# Nanobody design against a mobile element protein from Gammaproteobacteria

Target, mobile element protein: MVSLRYREKFRRALYCLAVGEGDVRDRLRGAYNQIRLLRDDEVPQGIRLEWLSILEELTRHGALIQSGVILKDALNHTLSRMRNKTARKIAERIYRIAIDLQ

Starting nanobody, numbered sequentially along the chain: QVQLVESGGGLVQAGGSLRLSCAASRRTSSIRSMAWFRQAPGKEREFVAKIFWVTGSTTYGDSVKGRFTISRDKGKNTVYLQMDSLKPEDTAVYYCAADTEFGDIEYPQFVDYWGQGTQVTVSS

Co-folded model of the target and the binder:
Amino acid sequence: MVSLRYREKFRRALYCLAVGEGDVRDRLRGAYNQIRLLRDDEVPQGIRLEWLSILEELTRHGALIQSGVILKDALNHTLSRMRNKTARKIAERIYRIAIDLQ
Amino acid sequence: QVQLVESGGGLVQAGGSLRLSCAASRRTSSIRSMAWFRQAPGKEREFVAKIFWVTGSTTYGDSVKGRFTISRDKGKNTVYLQMDSLKPEDTAVYYCAADTEFGDIEYPQFVDYWGQGTQVTVSS
Repeated sequence: MVSLRYREKFRRALYCLAVGEGDVRDRLRGAYNQIRLLRDDEVPQGIRLEWLSILEELTRHGALIQSGVILKDALNHTLSRMRNKTARKIAERIYRIAIDLQ
Repeated sequence: QVQLVESGGGLVQAGGSLRLSCAASRRTSSIRSMAWFRQAPGKEREFVAKIFWVTGSTTYGDSVKGRFTISRDKGKNTVYLQMDSLKPEDTAVYYCAADTEFGDIEYPQFVDYWGQGTQVTVSS
């Protein structure tokens, strides 16, 4: 396939990281929202575990819920607690996947 | 569909230990995380621990932190709960839970599959 959906989603994620507003944590929000839309069977086996690991790390703290009300979803809660150094490492992992798929 | 079967419950004296297991049968899809919940009589179901399937990252409820350990064996599609330093307050039905869509499994409304539960009773 010359143009595959997983290549497009990772390309869009890279665009968010490169030209998105805000710091790297803000740009990771856009990148996450692109790559989370893929189904497992769309992602090549060689990158599937890394893709899933990135999604897990970006949601590791879960939602912030108080009295049954969601104050922050899992992504925003996790990013709010993340140091920029950690966020840059995750962004680099997304970047490397996106570049290697080209 | 995923079926979750808990085992390992029982009666134990305070200060004792138990290990719960939860096997996922007929698993053909992507489990993203698994968790344990518990429900004491007259109380709402309470989050105990969760584990992300790929990385193995864990989170614990405040009341069990330091005493309970969640783990998984990917080859057996099984999650475990090692419960140490048990207290009478830990008496409850323990439920295995699974999430297939990166939901916030710490909250029951995001659980995709529940086990039937296993009774743990801690006597003084």

All structures and binding changes described here are a model's predictions, not experimental observations.

## 1. D104L

Mutating the binder's D104, in CDR3, to leucine is predicted to boost binding. The aspartate lies against target G62 and A63 and forms a hydrogen bond with the A63 backbone, whereas the leucine only grazes A63. The neighboring binder residue G103 gains a backbone-to-backbone hydrogen bond with A63, and binder F102 loses contact with target L52.

The leucine contributes little direct contact, so the benefit may come from letting the two backbones pair, or from no longer holding a charge against a small, uncharged stretch of the target. D104L becomes part of the working design.

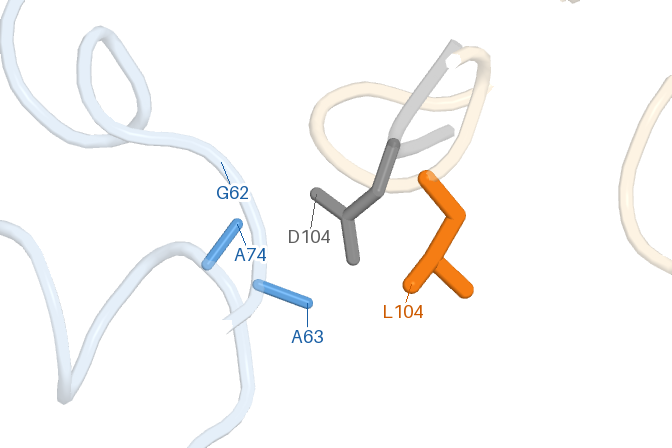
D104L beside target G62, A63 and A74, with the old side chain in gray, the new one in orange and the target's residues in blue. Dashes in these pictures mark polar contacts in a single prediction; some don't hold up in repeat predictions, and the text doesn't count them.

## 2. E101Y

The predicted effect of E101Y, also in the binder's CDR3, is negative. The glutamate makes only marginal contact with target R36, and the tyrosine finds no lasting partner. Opposite charges attract even without close contact, so the mutation may give up a loose attraction to the arginine and gain nothing from the ring. The working design keeps E101.

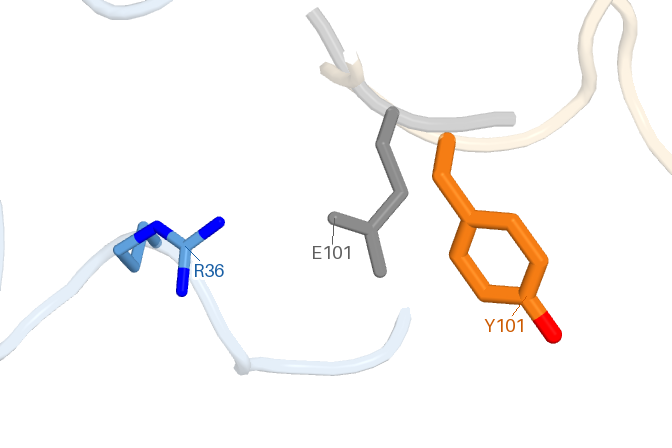
E101Y and target R36.

## 3. Y107S

With Y107S in CDR3, the binder is about level with the working design by the score. The tyrosine rests against target I65, which the much smaller serine just reaches. Losing most of that contact has no clear cost, suggesting that the ring's packing is not essential at this stage. With no gain either, Y107 stays.

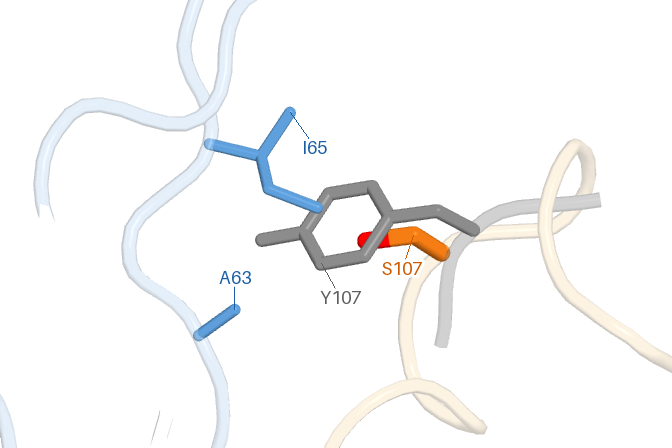
Y107S with target A63 and I65.

## 4. D99N

D99N, near the start of the binder's CDR3, is superior by the score. Neither aspartate nor asparagine has a persistent contact with the target. The differences appear elsewhere: binder K50 gains a hydrogen bond to the backbone of target R60, while binder F110 comes away from target I70.

Asparagine keeps roughly the shape of aspartate but drops its charge. Any benefit is probably indirect, perhaps through the way the binder's loops settle against each other. The working design now carries D104L and D99N.

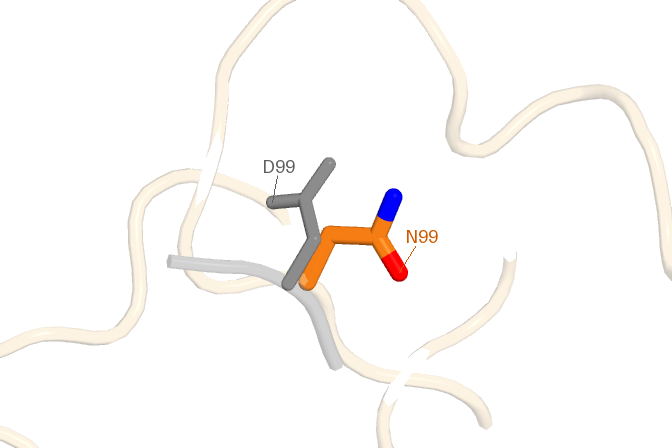
D99N, with no target residue close enough to be drawn.

## 5. R32M

Replacing the binder's R32, in CDR1, with methionine is predicted to diminish binding sharply. The arginine forms a salt bridge with D40 on a target helix. After the mutation, the model cannot place the binder reliably, so there are no new contacts to interpret.

Methionine is long and flexible like arginine but has no positive charge to pair with the carboxylate. This suggests that the salt bridge helps fix the binder's position. R32 is retained.

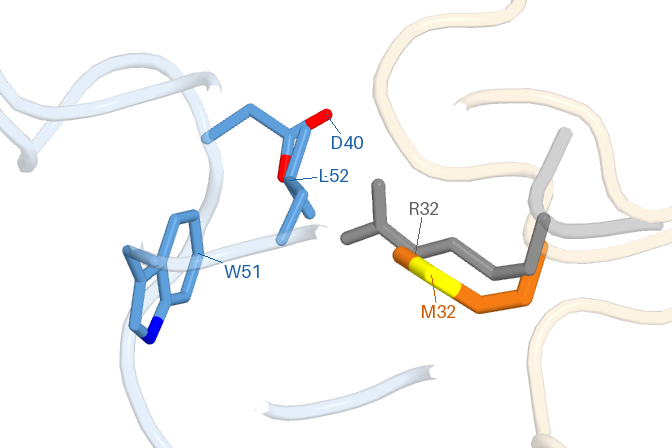
R32M with target D40, W51 and L52.

## 6. Y107R

The CDR3 mutation Y107R has a strongly negative predicted effect. In the current working design, the binder's tyrosine hydrogen bonds to the backbone of target A63 as well as lying against I65. Arginine keeps the contact with I65 and bonds to that residue's backbone instead. Binder F110 regains target I70, but binder K50 loses its bond to target R60, and binder V54 loses contact with target S53.

Serine was tolerated here in an earlier design, so removing the ring is unlikely to be the whole explanation. A long, charged side chain may suit the nonpolar surroundings of I65 poorly and shift the binder enough to disturb CDR2. The mutation is dropped.

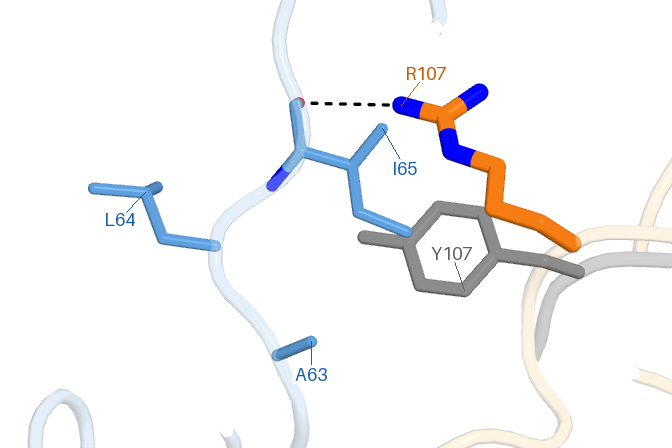
Y107R alongside target A63, L64 and I65.

## 7. S33E

S33E, next to R32 in the binder's CDR1, is predicted to boost binding. Neither serine nor glutamate stays in contact with the target, and the only change at the interface is the loss of the hydrogen bond from binder K50 to the backbone of target R60.

The contacts do not explain the gain, though they do suggest that the K50 bond is dispensable. S33E joins D104L and D99N in the working design.

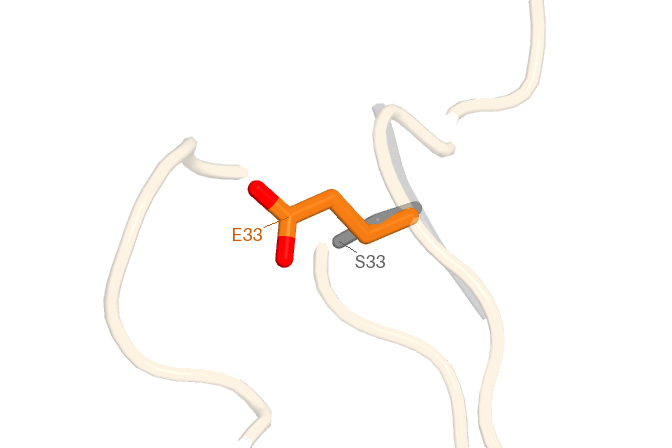
S33E, which has no target residue near enough to show.

## 8. F102H

A histidine in place of the binder's F102, in CDR3, is inferior by the score. Both rings lie against the same target residues, L55, E56 and T59, on one helix.

The likely difference is in the quality of the contact. Histidine is smaller and more polar, and costs more to remove from water. Phenylalanine is probably a better match for the leucine and the nonpolar parts of the glutamate and threonine side chains. F102 remains.

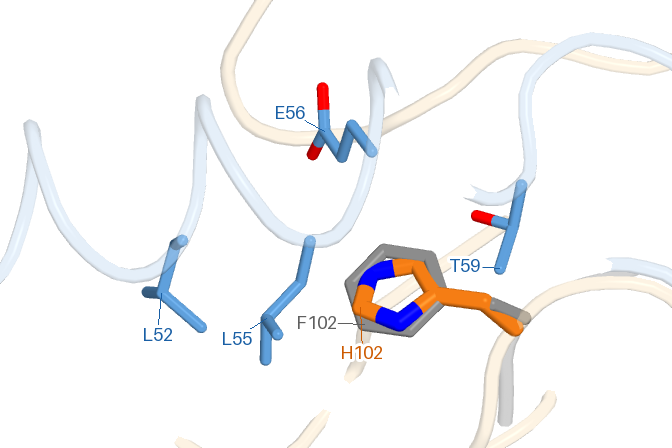
F102H against target L52, L55, E56 and T59.

## 9. G103D

For G103D in the binder's CDR3, the predicted effect is negative and large. The glycine pairs its backbone with that of target A63, and with aspartate the model finds no dependable arrangement of the complex.

Glycine has no side chain and can adopt backbone angles that other residues resist. Aspartate may crowd the target loop or prevent the shape needed for this close approach, and it also brings a charge. The working design keeps the glycine.

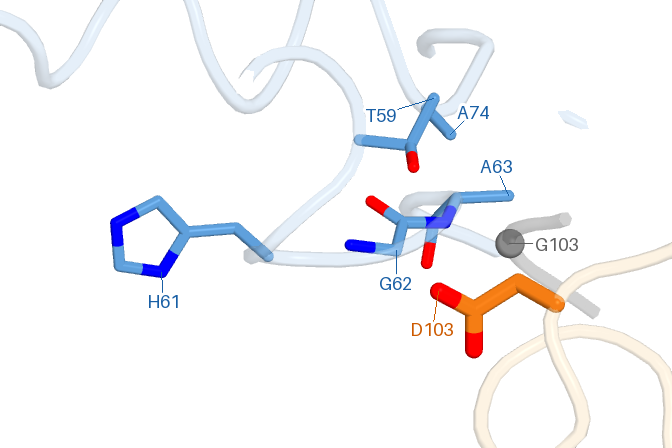
G103D, with the variant laid onto the earlier design's pose, near target T59, H61, G62, A63 and A74.

## 10. R32Y

R32Y in CDR1 leaves the binder far inferior by the score. The salt bridge to target D40 is no longer possible, and the binder's placement becomes uncertain, as it does with methionine.

Tyrosine can donate a hydrogen bond, but it is neutral and much less flexible than arginine. The two substitutions together point to a need for positive charge that can reach D40. R32 again stays.

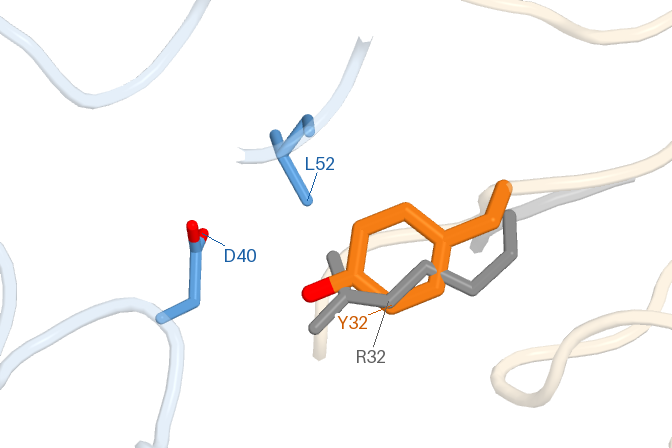
R32Y with target D40 and L52.

## 11. T59V

Changing the binder's own T59, in CDR2, to valine is predicted to diminish binding. Both side chains make only glancing contact with target R60. Elsewhere, binder V54 loses its contact with target S53.

Valine is nearly the same shape as threonine, with a methyl group in place of the hydroxyl. The hydroxyl may help hold CDR2 in shape or suit a position exposed to water, although the local contacts show no direct cause. The mutation is not kept.

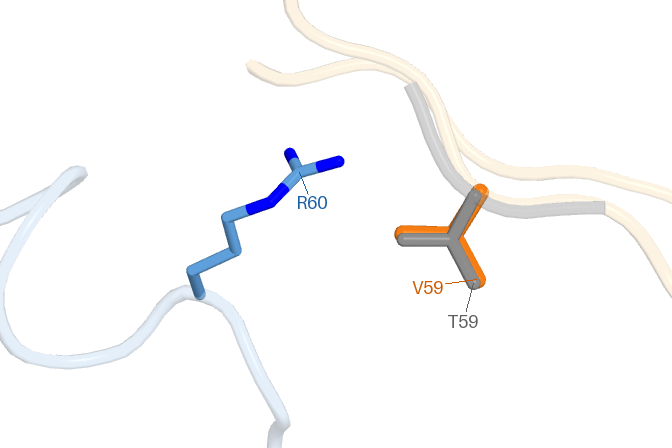
Binder mutation T59V near target R60.

## 12. G103I

Isoleucine at the binder's CDR3 position 103, G103I, is predicted to diminish binding severely. The glycine's backbone hydrogen bond with target A63 gives way to a complex that the model cannot resolve with confidence.

A nonpolar side chain thus fares as poorly as the charged aspartate. Lack of room, or a need for glycine's backbone freedom, would account for both results better than charge does. G103 is retained.

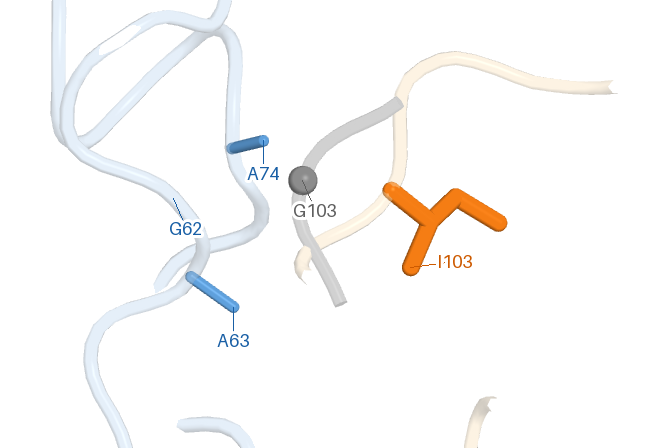
G103I next to target G62, A63 and A74.

## 13. F52V

The binder's CDR2 mutation F52V is far inferior by the score. Phenylalanine lies against target E56 and R60, while the valine variant has no trustworthy binding position.

A flat aromatic ring can cover the long side chains of glutamate and arginine, and can interact favorably with arginine's positive charge. Valine is nonpolar too, but is probably too short to provide that surface. The working design keeps F52.

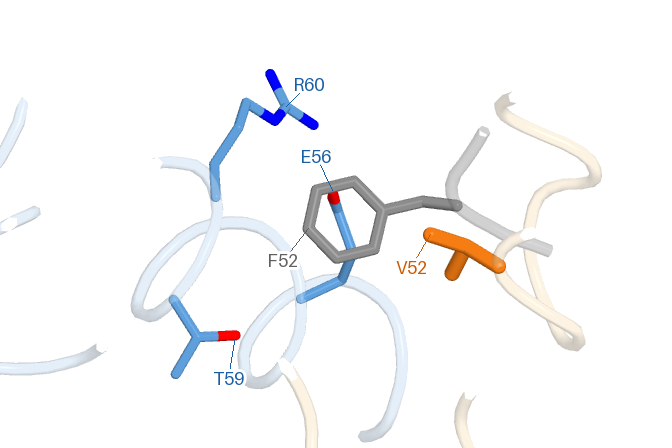
F52V with target E56, T59 and R60.

## 14. F102E

F102E in CDR3 has a markedly negative predicted effect. The binder's phenylalanine sits on target L55, E56 and T59, and with glutamate the model no longer settles on a reliable complex.

The mutation removes the ring and would put a negative charge beside both a leucine and another glutamate. Together with the milder loss from histidine, this suggests a site that prefers a large nonpolar side chain. F102 is left in place.

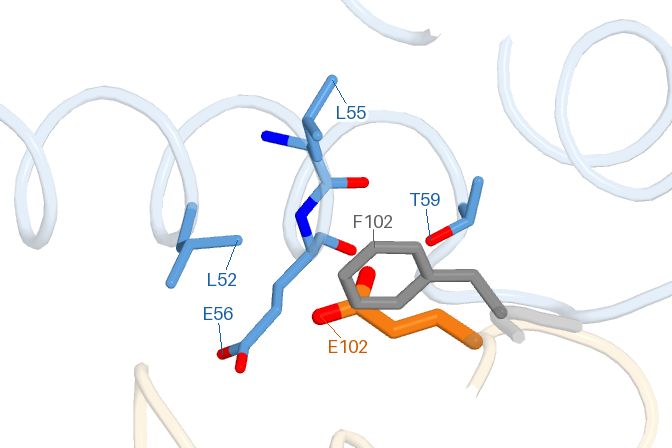
F102E, with the variant laid onto the earlier design's pose, by target L52, L55, E56 and T59.

## 15. T58W

Swapping the binder's T58, in CDR2, for tryptophan is predicted to diminish binding. The threonine's backbone hydrogen bonds to target R60, but the tryptophan keeps no regular contact with the target. Binder V54 also comes away from target S53.

Since the lost bond involves the binder's backbone, the bulky ring probably acts by altering the shape or placement of CDR2. The threonine is kept.

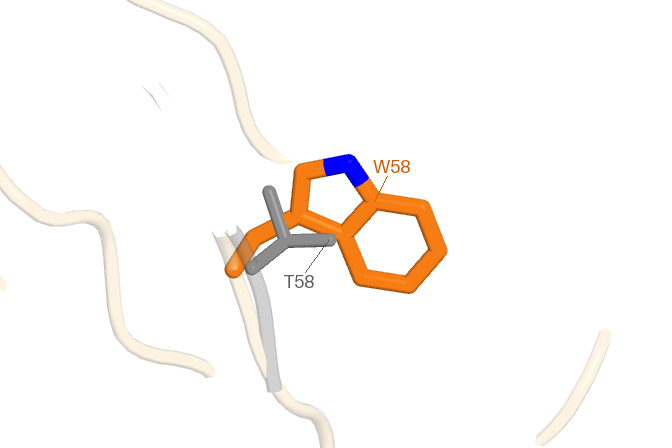
T58W, with no target residue within drawing range.

## 16. V54S

By the score, V54S in the binder's CDR2 is inferior by a wide margin. Valine nestles against L49, L52, S53 and E56 on the target helix, and its backbone hydrogen bonds to E56. Serine keeps that bond and adds one from its side chain to E56, but retains packing only with L52. In CDR3, binder Y107 loses its bond to the backbone of target I65, and binder F110 picks up target I70.

The added hydrogen bond apparently cannot make up for the lost nonpolar contact on this leucine-rich patch. V54 stays.

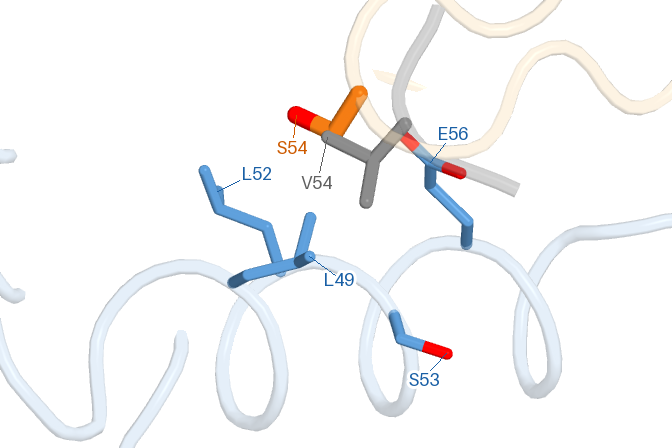
V54S facing target L49, L52, S53 and E56.

## 17. Y107M

The predicted effect of Y107M in CDR3 is negative. The binder's tyrosine now lies against target A63 and I65 and hydrogen bonds to the backbone of both. Methionine touches target I65 and G68 but makes neither bond, and binder F110 moves from target I65 to I70.

Methionine suits the nonpolar surface but lacks a polar group for the exposed backbone, which may explain the loss. The neutral result for serine, which also has a hydroxyl, comes from a design in which tyrosine had not yet formed these bonds. The working design keeps Y107.

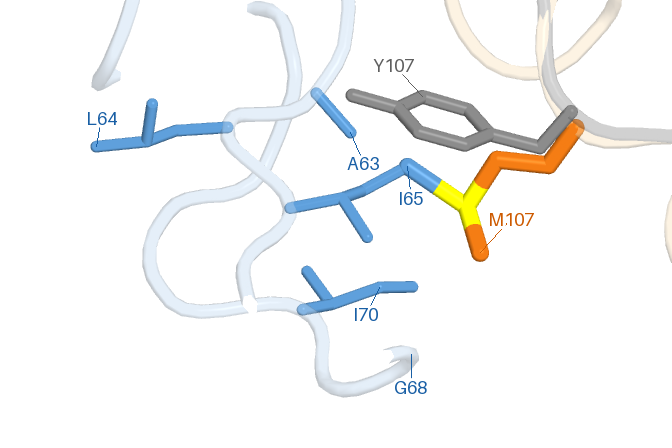
Y107M among target A63, L64, I65, G68 and I70.

## 18. K50R

K50R, at the start of the binder's CDR2, is predicted to leave binding essentially unchanged. The lysine skims target T59, R60 and G62, whereas arginine forms a hydrogen bond to the R60 backbone.

The positive charge is preserved and the added bond brings no clear benefit. This agrees with step 7, where the design improves despite losing a similar bond. The lysine stays.

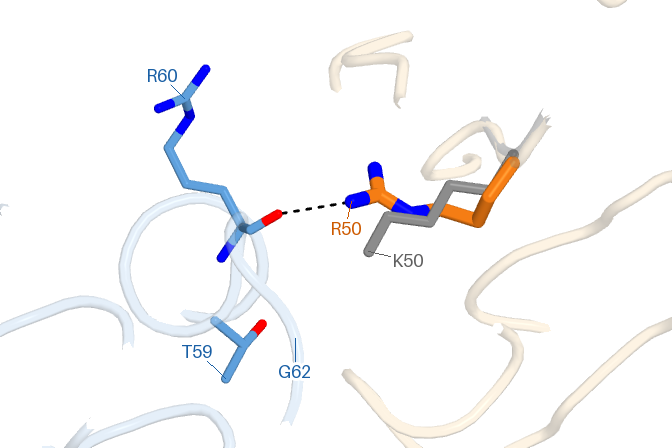
K50R near target T59, R60 and G62.

## The final design

The best design overall carries S33E, D99N and D104L, and is far superior to the starting nanobody by the score. The model places it on the target with confidence.

Final sequence: QVQLVESGGGLVQAGGSLRLSCAASRRTSSIREMAWFRQAPGKEREFVAKIFWVTGSTTYGDSVKGRFTISRDKGKNTVYLQMDSLKPEDTAVYYCAANTEFGLIEYPQFVDYWGQGTQVTVSS

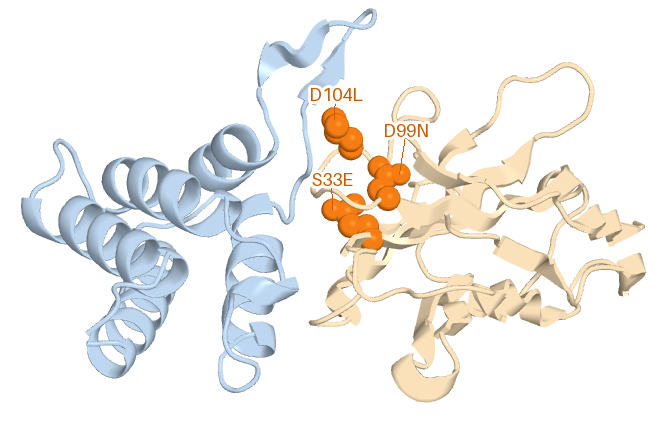
The whole final complex, with the target in pale blue, the binder in pale orange and the side chains that differ from the start as orange spheres.

## What the predictions favor against this target

The modelled interface rests on target D40, the helix running from L49 to T59, and the loop and strand from R60 to I65. Opposite D40, the predictions favor a long, positively charged side chain, the binder's R32. Along the helix they favor nonpolar cover: a valine at binder position 54 and phenylalanines at 52 and 102. Hydrogen bonds surround these contacts, from binder W53, V54 and T55 to target E56, and from binder S57 and T58 to target R60.

The target's loop and strand offer exposed backbone. Here the predictions favor glycine at binder position 103, which pairs with A63, and tyrosine at 107, which combines packing with bonds to A63 and I65, though serine is tolerated in an early design. The gains come from positions with little or no direct contact in the final design: leucine and asparagine in place of the CDR3 aspartates at 104 and 99, and glutamate at 33, for reasons that remain uncertain.

The changes to avoid, on these predictions, are removing the binder's charge at 32, putting smaller or more polar residues at 52, 54 or 102, adding a side chain at 103, and placing arginine or methionine at 107. Tryptophan at 58, valine at 59 and tyrosine at 101 are also unfavorable. An extra hydrogen bond is not enough to improve predicted binding, especially when it comes at the expense of nonpolar contact.